# Mutations at the interface of a nanobody with an anti-sigma factor antagonist

The target was an anti-sigma factor antagonist from Actinomycetes.

Target sequence: MAHKISNSDFVSDSAELAGGTLTIATVSHGSIVALTVWGSIDLLTVPQLTEAVDEAVAGRPEGLIIDLTYTDFLSSVGMAALVNAHDAVLPSGGRFGVVAEGSSTARPIKLVGLDQTISLYATIEDALQALTEELAPATRRASA

Starting nanobody (VHH): EVQLVESGGGLVQAGGSLRLSCVASGITLISGFMAWYRQPPGNERDWVATITSVQTTYADSVKGRFTVSRDNAKNTLYLQMNSLEPEDTATYYCWDLLLPIWGQGTLVTVSS

All structures and binding outcomes came from computational prediction and scoring of the interface, not from measurement.

## The CDRs around target V83 and D87

The first variant carried the binder mutations F33→Y in CDR1, T52→L in CDR2 and L97→M in CDR3 (numbered sequentially along the chain), and it was less likely to bind than the starting design, by the model. Originally, F33 had rested against target V83 and L114, and L97 against target M79 and A80. T52 had contacted target V83 and hydrogen-bonded to D87, a bond that a leucine side chain cannot make. The variant could not be placed reliably on the target, so its contacts were unknown, and the starting sequence remained the working design.

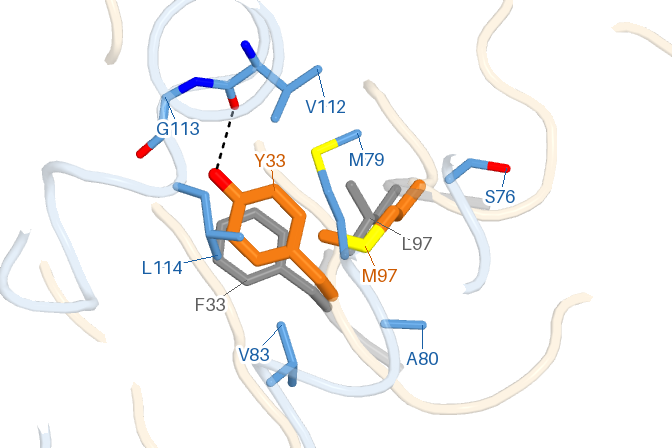
Binder L97→M and F33→Y are shown near target M79, A80, V83 and L114, with old side chains in gray, new ones in orange and target residues in blue. The close-ups each come from a single predicted structure, whose polar contacts are dashed; the text counts only contacts that most of the models share.

With Q55→T alone, in CDR2, predicted affinity increased. Glutamine and threonine both lay at the edge of contact with target H86, L90 and T117, so the contacts did not explain the gain. The shorter, β-branched threonine may have been easier to order at the rim of the interface. T55 was carried into the working design.

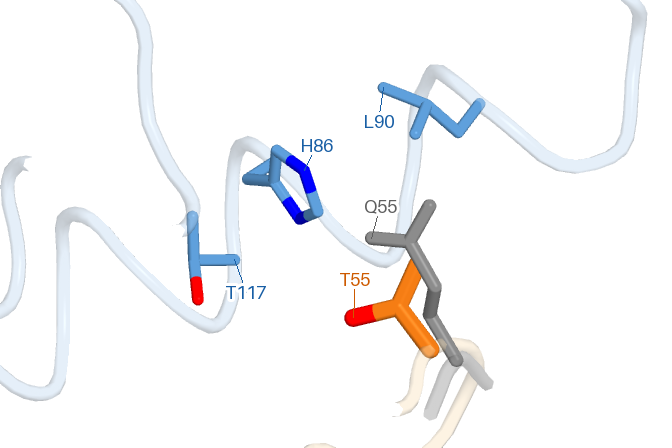
Binder Q55→T is shown beside target H86, L90 and T117.

Combining T52→W and V54→H in CDR2 with L98→N in CDR3 was predicted to be very harmful. T52 had bridged target V83 and D87, V54 had lain against target D87 and P91, and L98 had covered target S76, V77 and A80. No dependable binding arrangement emerged for the variant. Tryptophan may have been too large for the threonine site, and asparagine too polar for a mostly hydrophobic patch, but the effects could not be separated. None of the mutations was kept.

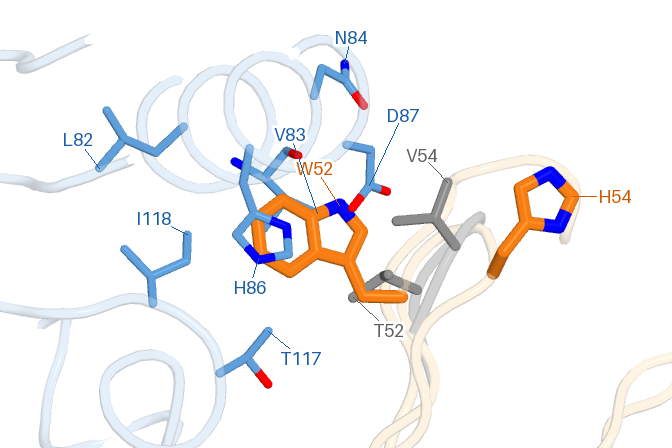
Binder T52→W and V54→H are laid onto the earlier design's pose near target V83, H86 and D87.

A variant with I30→L and G32→P in CDR1 and T57→N in CDR2 was superior by the score and became the working design. Binder position 30 made no consistent contact with either side chain. G32 had only grazed target V83, whereas the proline ring settled against A80, V83 and N84 on the target helix. T57 had been marginally in reach of target Q116 and T117, and asparagine formed a hydrogen bond to T117. Better packing, a stiffer CDR1 and the new polar contact could each have contributed.

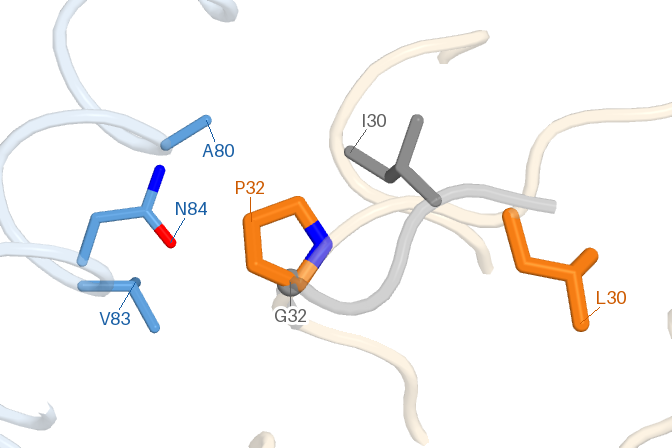
Binder G32→P and I30→L are shown with target A80, V83 and N84.

## CDR1, CDR3 and the hydrophobic face of the target

Predicted affinity decreased sharply when P32→R, F33→L and T52→Q were made together. They removed the proline contact with target A80, V83 and N84, the aromatic ring over target V83 and L114, and the hydroxyl beside target D87. The modelled complex was too uncertain to show what replaced them. Long, flexible, polar side chains plausibly suited this helix face less well than compact ones, and the working design was unchanged.

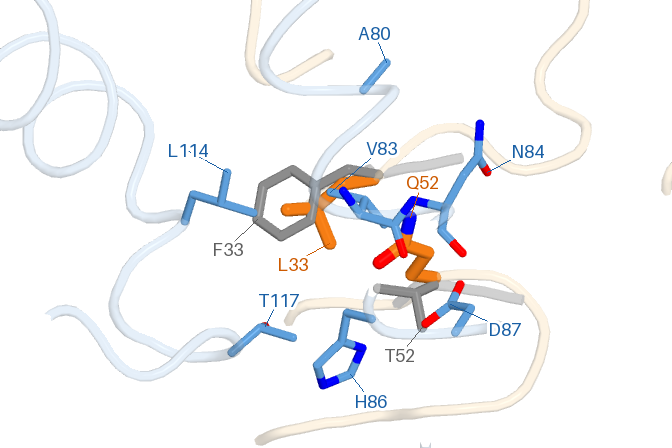
Binder T52→Q and F33→L are superimposed on the earlier design's pose near target V83, D87 and L114.

F33→I, S53→A and L98→F, spread over the three CDRs, made the nanobody much less likely to bind, by the model. Isoleucine kept the contact of F33 with target V83 but no longer reached L114. S53 had hydrogen-bonded to target D87 through both backbone and side chain, while alanine merely brushed it. F98 covered target V77 and A80, as leucine had. Elsewhere, binder L97 gained contact with target S76, but P32 lost target N84, and T55 lost the closer contact it had by then acquired with target H86. The pattern suggested a loosened hold on the helix, and the variant was dropped.

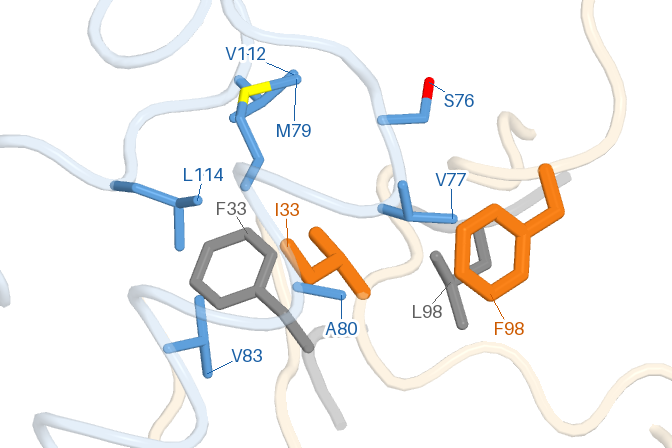
Binder F33→I and L98→F are shown with target V77, A80, V83 and L114.

T52→R, together with L97→V and P100→S in CDR3, was far inferior by the score and was not retained. In the working design, L97 had spanned target M79, A80 and V112, whereas P100 had only skimmed target S76. Valine has less reach than leucine, and arginine, although opposite in charge to target D87, may not have fitted where T52 met V83 and D87. Both ideas remained conjecture because no trustworthy placement was obtained.

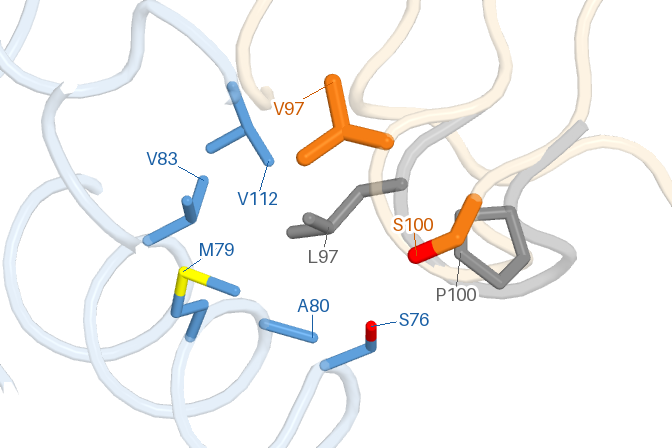
Binder L97→V and P100→S are laid onto the earlier design's pose near target S76, M79, A80 and V112.

The single mutation F33→T was predicted to be harmful. Where the phenyl ring had fitted against target V83 and L114, threonine made only glancing contact. Binder P32 also lost its contacts with target A80 and N84, and S53 lost its side-chain hydrogen bond to target D87. Because this variant isolated position 33, it suggested that the ring both covered the hydrophobic patch and helped seat other parts of the binder. F33 was retained.

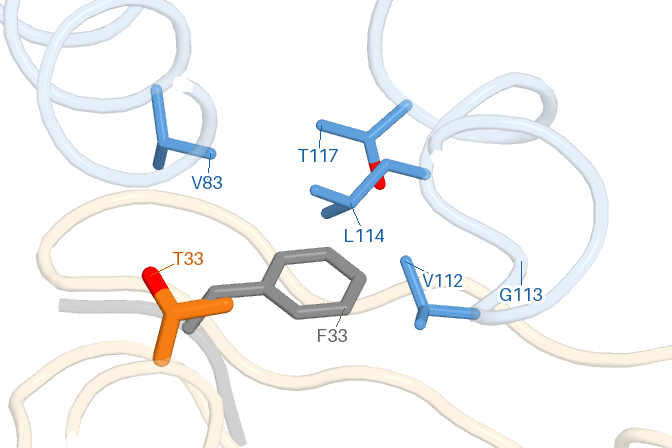
Binder F33→T is shown facing target V83, V112 and L114.

P32→S, F33→W and S53→D together caused a large decrease in predicted affinity. Serine exchanged the packing of proline for a hydrogen bond to target N84. Tryptophan kept target V83 and L114, extended to G113 and T117, and hydrogen-bonded to T117, while binder N57 lost its own bond to that residue. D53 preserved the backbone bond to target D87 but brought a negative charge next to it. Repulsion and the lost contacts may have outweighed the new ones, and the working design stayed as it was.

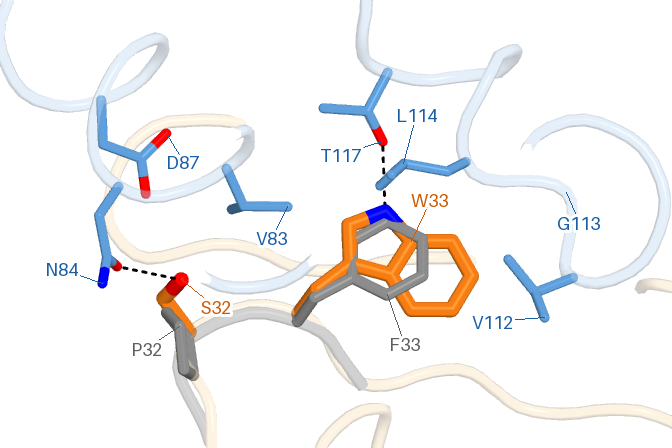
Binder F33→W and P32→S are shown near target V83, N84, L114 and T117, with the old binder laid onto the new pose.

## CDR2 and the polar rim at target D87 and T117

N57→I on its own left the binder much less likely to bind, by the model, and was rejected. Isoleucine lay against target Q116 and T117 but could not reproduce the hydrogen bond from asparagine to T117. Binder T55 also lost its contact with target H86. This polar edge appeared to favor a well-placed hydrogen-bonding group over added hydrophobic surface. The earlier threonine at position 57, though polar, had not made that bond either.

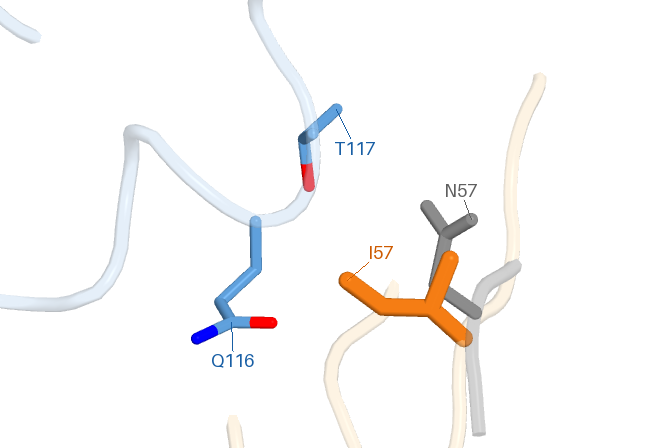
Binder N57→I is shown beside target Q116 and T117.

The variant bearing F33→H, T52→Y and L98→V was markedly inferior by the score and was set aside. It had no well-defined position on the target, so only the former contacts could be interpreted. Histidine offered a more polar ring for target V83 and L114, tyrosine much more bulk beside target V83 and D87, and valine less reach toward target V77 and A80. Any of these might have weakened the predicted binding.

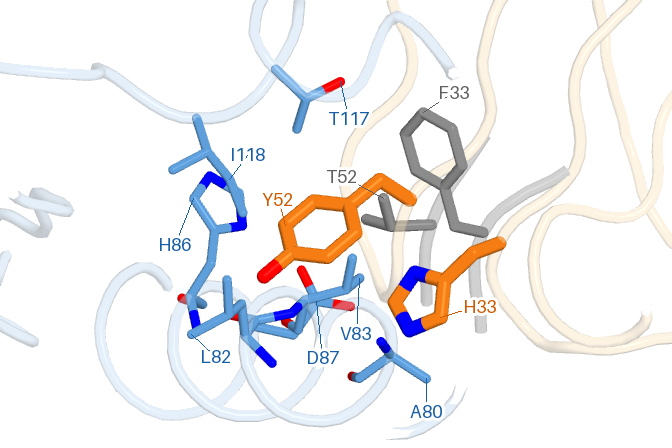
Binder F33→H and T52→Y are superimposed on the earlier design's pose near target V83, H86, D87 and T117.

F33→Y, S53→L and T55→E were jointly predicted to be harmful. Tyrosine preserved the ring contacts with target V83 and L114 and added hydrogen bonds to the target backbone at V112, G113 and L114. Glutamate kept the contact of T55 with target H86 and also hydrogen-bonded to it. L53 held only the backbone bond to target D87. The contacts did not readily account for the decline, although desolvating the new polar groups or placing leucine beside a carboxylate may have been costly. The mutations were not carried forward.

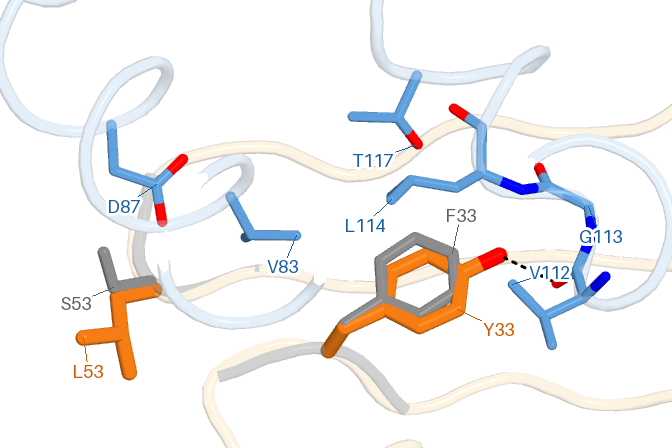
Binder F33→Y and S53→L are shown with target V83, D87, V112, G113 and L114.

## The helix face from target S76 to D87

With T50→L in CDR2 and L98→F and P100→T in CDR3, predicted affinity decreased steeply. T50 had been in faint contact with target T117, whereas leucine leaned on target Q116. F98 again covered target V77 and A80, and position 100 stayed at the fringe of target S76. Binder L97 gained contact with target S76, but N57 lost its hydrogen bond to target T117. That loss echoed N57→I and was a plausible, though unisolated, cause. The working design was kept.

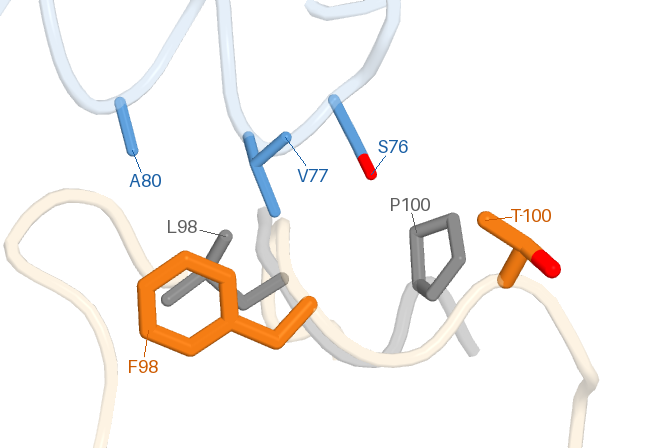
Binder L98→F and P100→T are shown near target S76, V77 and A80.

A variant combining P32→I, F33→M and L98→M was inferior by the score and was discarded. I32 contacted target A80 and V83 but, unlike proline, missed N84. M33 still met target V83 and L114, while M98 kept target V77 and lost A80. All the replacements were hydrophobic, which suggested that shape and rigidity mattered here as well.

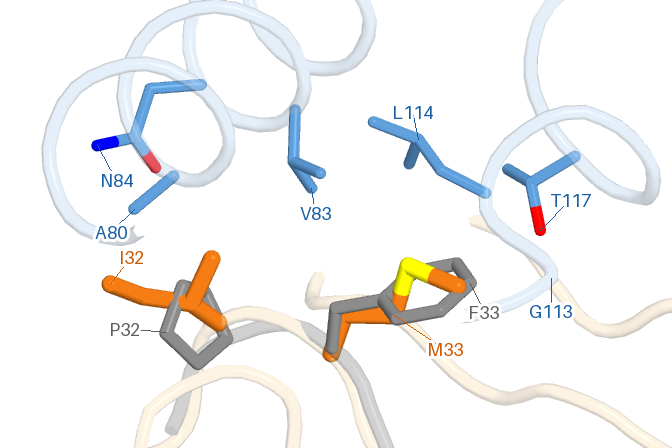
Binder F33→M and P32→I are shown near target A80, V83, N84 and L114, with the old binder laid onto the new pose.

L29→Q in CDR1, S53→N in CDR2 and L99→T in CDR3 made the nanobody more likely to bind, by the model, and all were adopted. Binder positions 29 and 99 had no persistent contact with the target before or after. N53 retained the backbone hydrogen bond to target D87 but lacked the side-chain bond of serine, so the contacts did not explain the improvement. Replacing two non-contacting leucines with polar residues may have favored the bound shape of the loops.

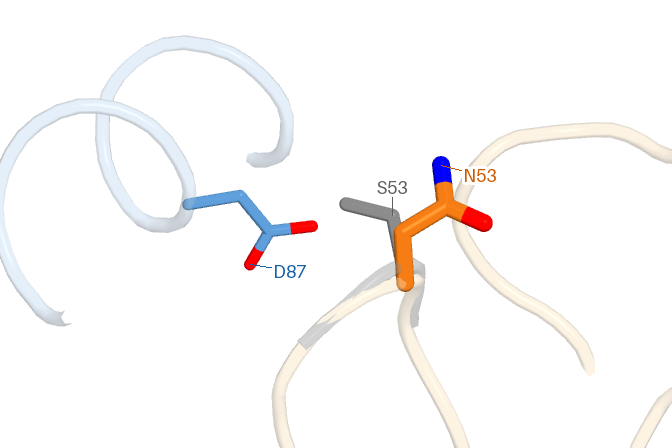
Binder S53→N is shown next to target D87.

## The interface as a whole

That last variant was the best design overall. It carried L29→Q, I30→L, G32→P, S53→N, Q55→T, T57→N and L99→T and was far superior to the start by the score, although its interface was predicted with only moderate confidence.

Final nanobody: EVQLVESGGGLVQAGGSLRLSCVASGITQLSPFMAWYRQPPGNERDWVATITNVTTNYADSVKGRFTVSRDNAKNTLYLQMNSLEPEDTATYYCWDLLTPIWGQGTLVTVSS

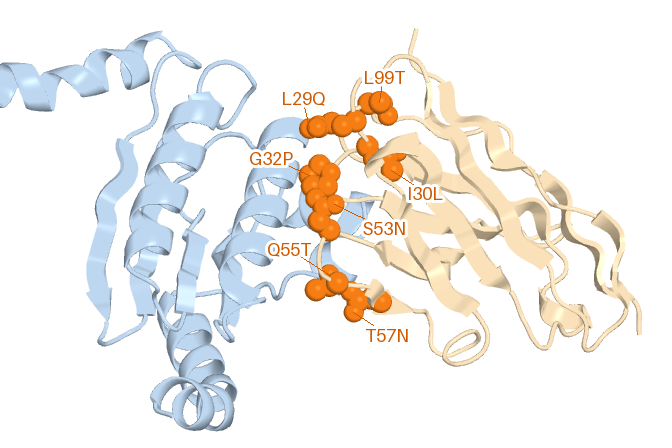
The whole final complex is shown with the target in pale blue, the binder in pale orange and the side chains that differ from the start as orange spheres.

The predictions favored a closely fitted hydrophobic center: binder P32 against target A80, V83 and N84, F33 over target V83 and L114, and L97 and L98 across target V77, M79, A80 and V112. Binder W95 and the framework residue W47 met target V112 and Q116, respectively, but were never varied. At the polar rim, the predictions favored a small hydroxyl-bearing T52 and the backbone of binder residue 53 bonding to target D87, a compact T55 beside target H86, and the amide of N57 bonding to target T117.

Single mutations directly supported F33 over threonine, T55 over glutamine and N57 over isoleucine. The other preferences were inferred from combined mutations and were less certain. On that evidence, the predictions argued against enlarging binder residue 52, replacing P32, F33 or the contacting CDR3 leucines, placing an acidic side chain beside target D87, and giving up the bond between binder N57 and target T117 in return for more packing.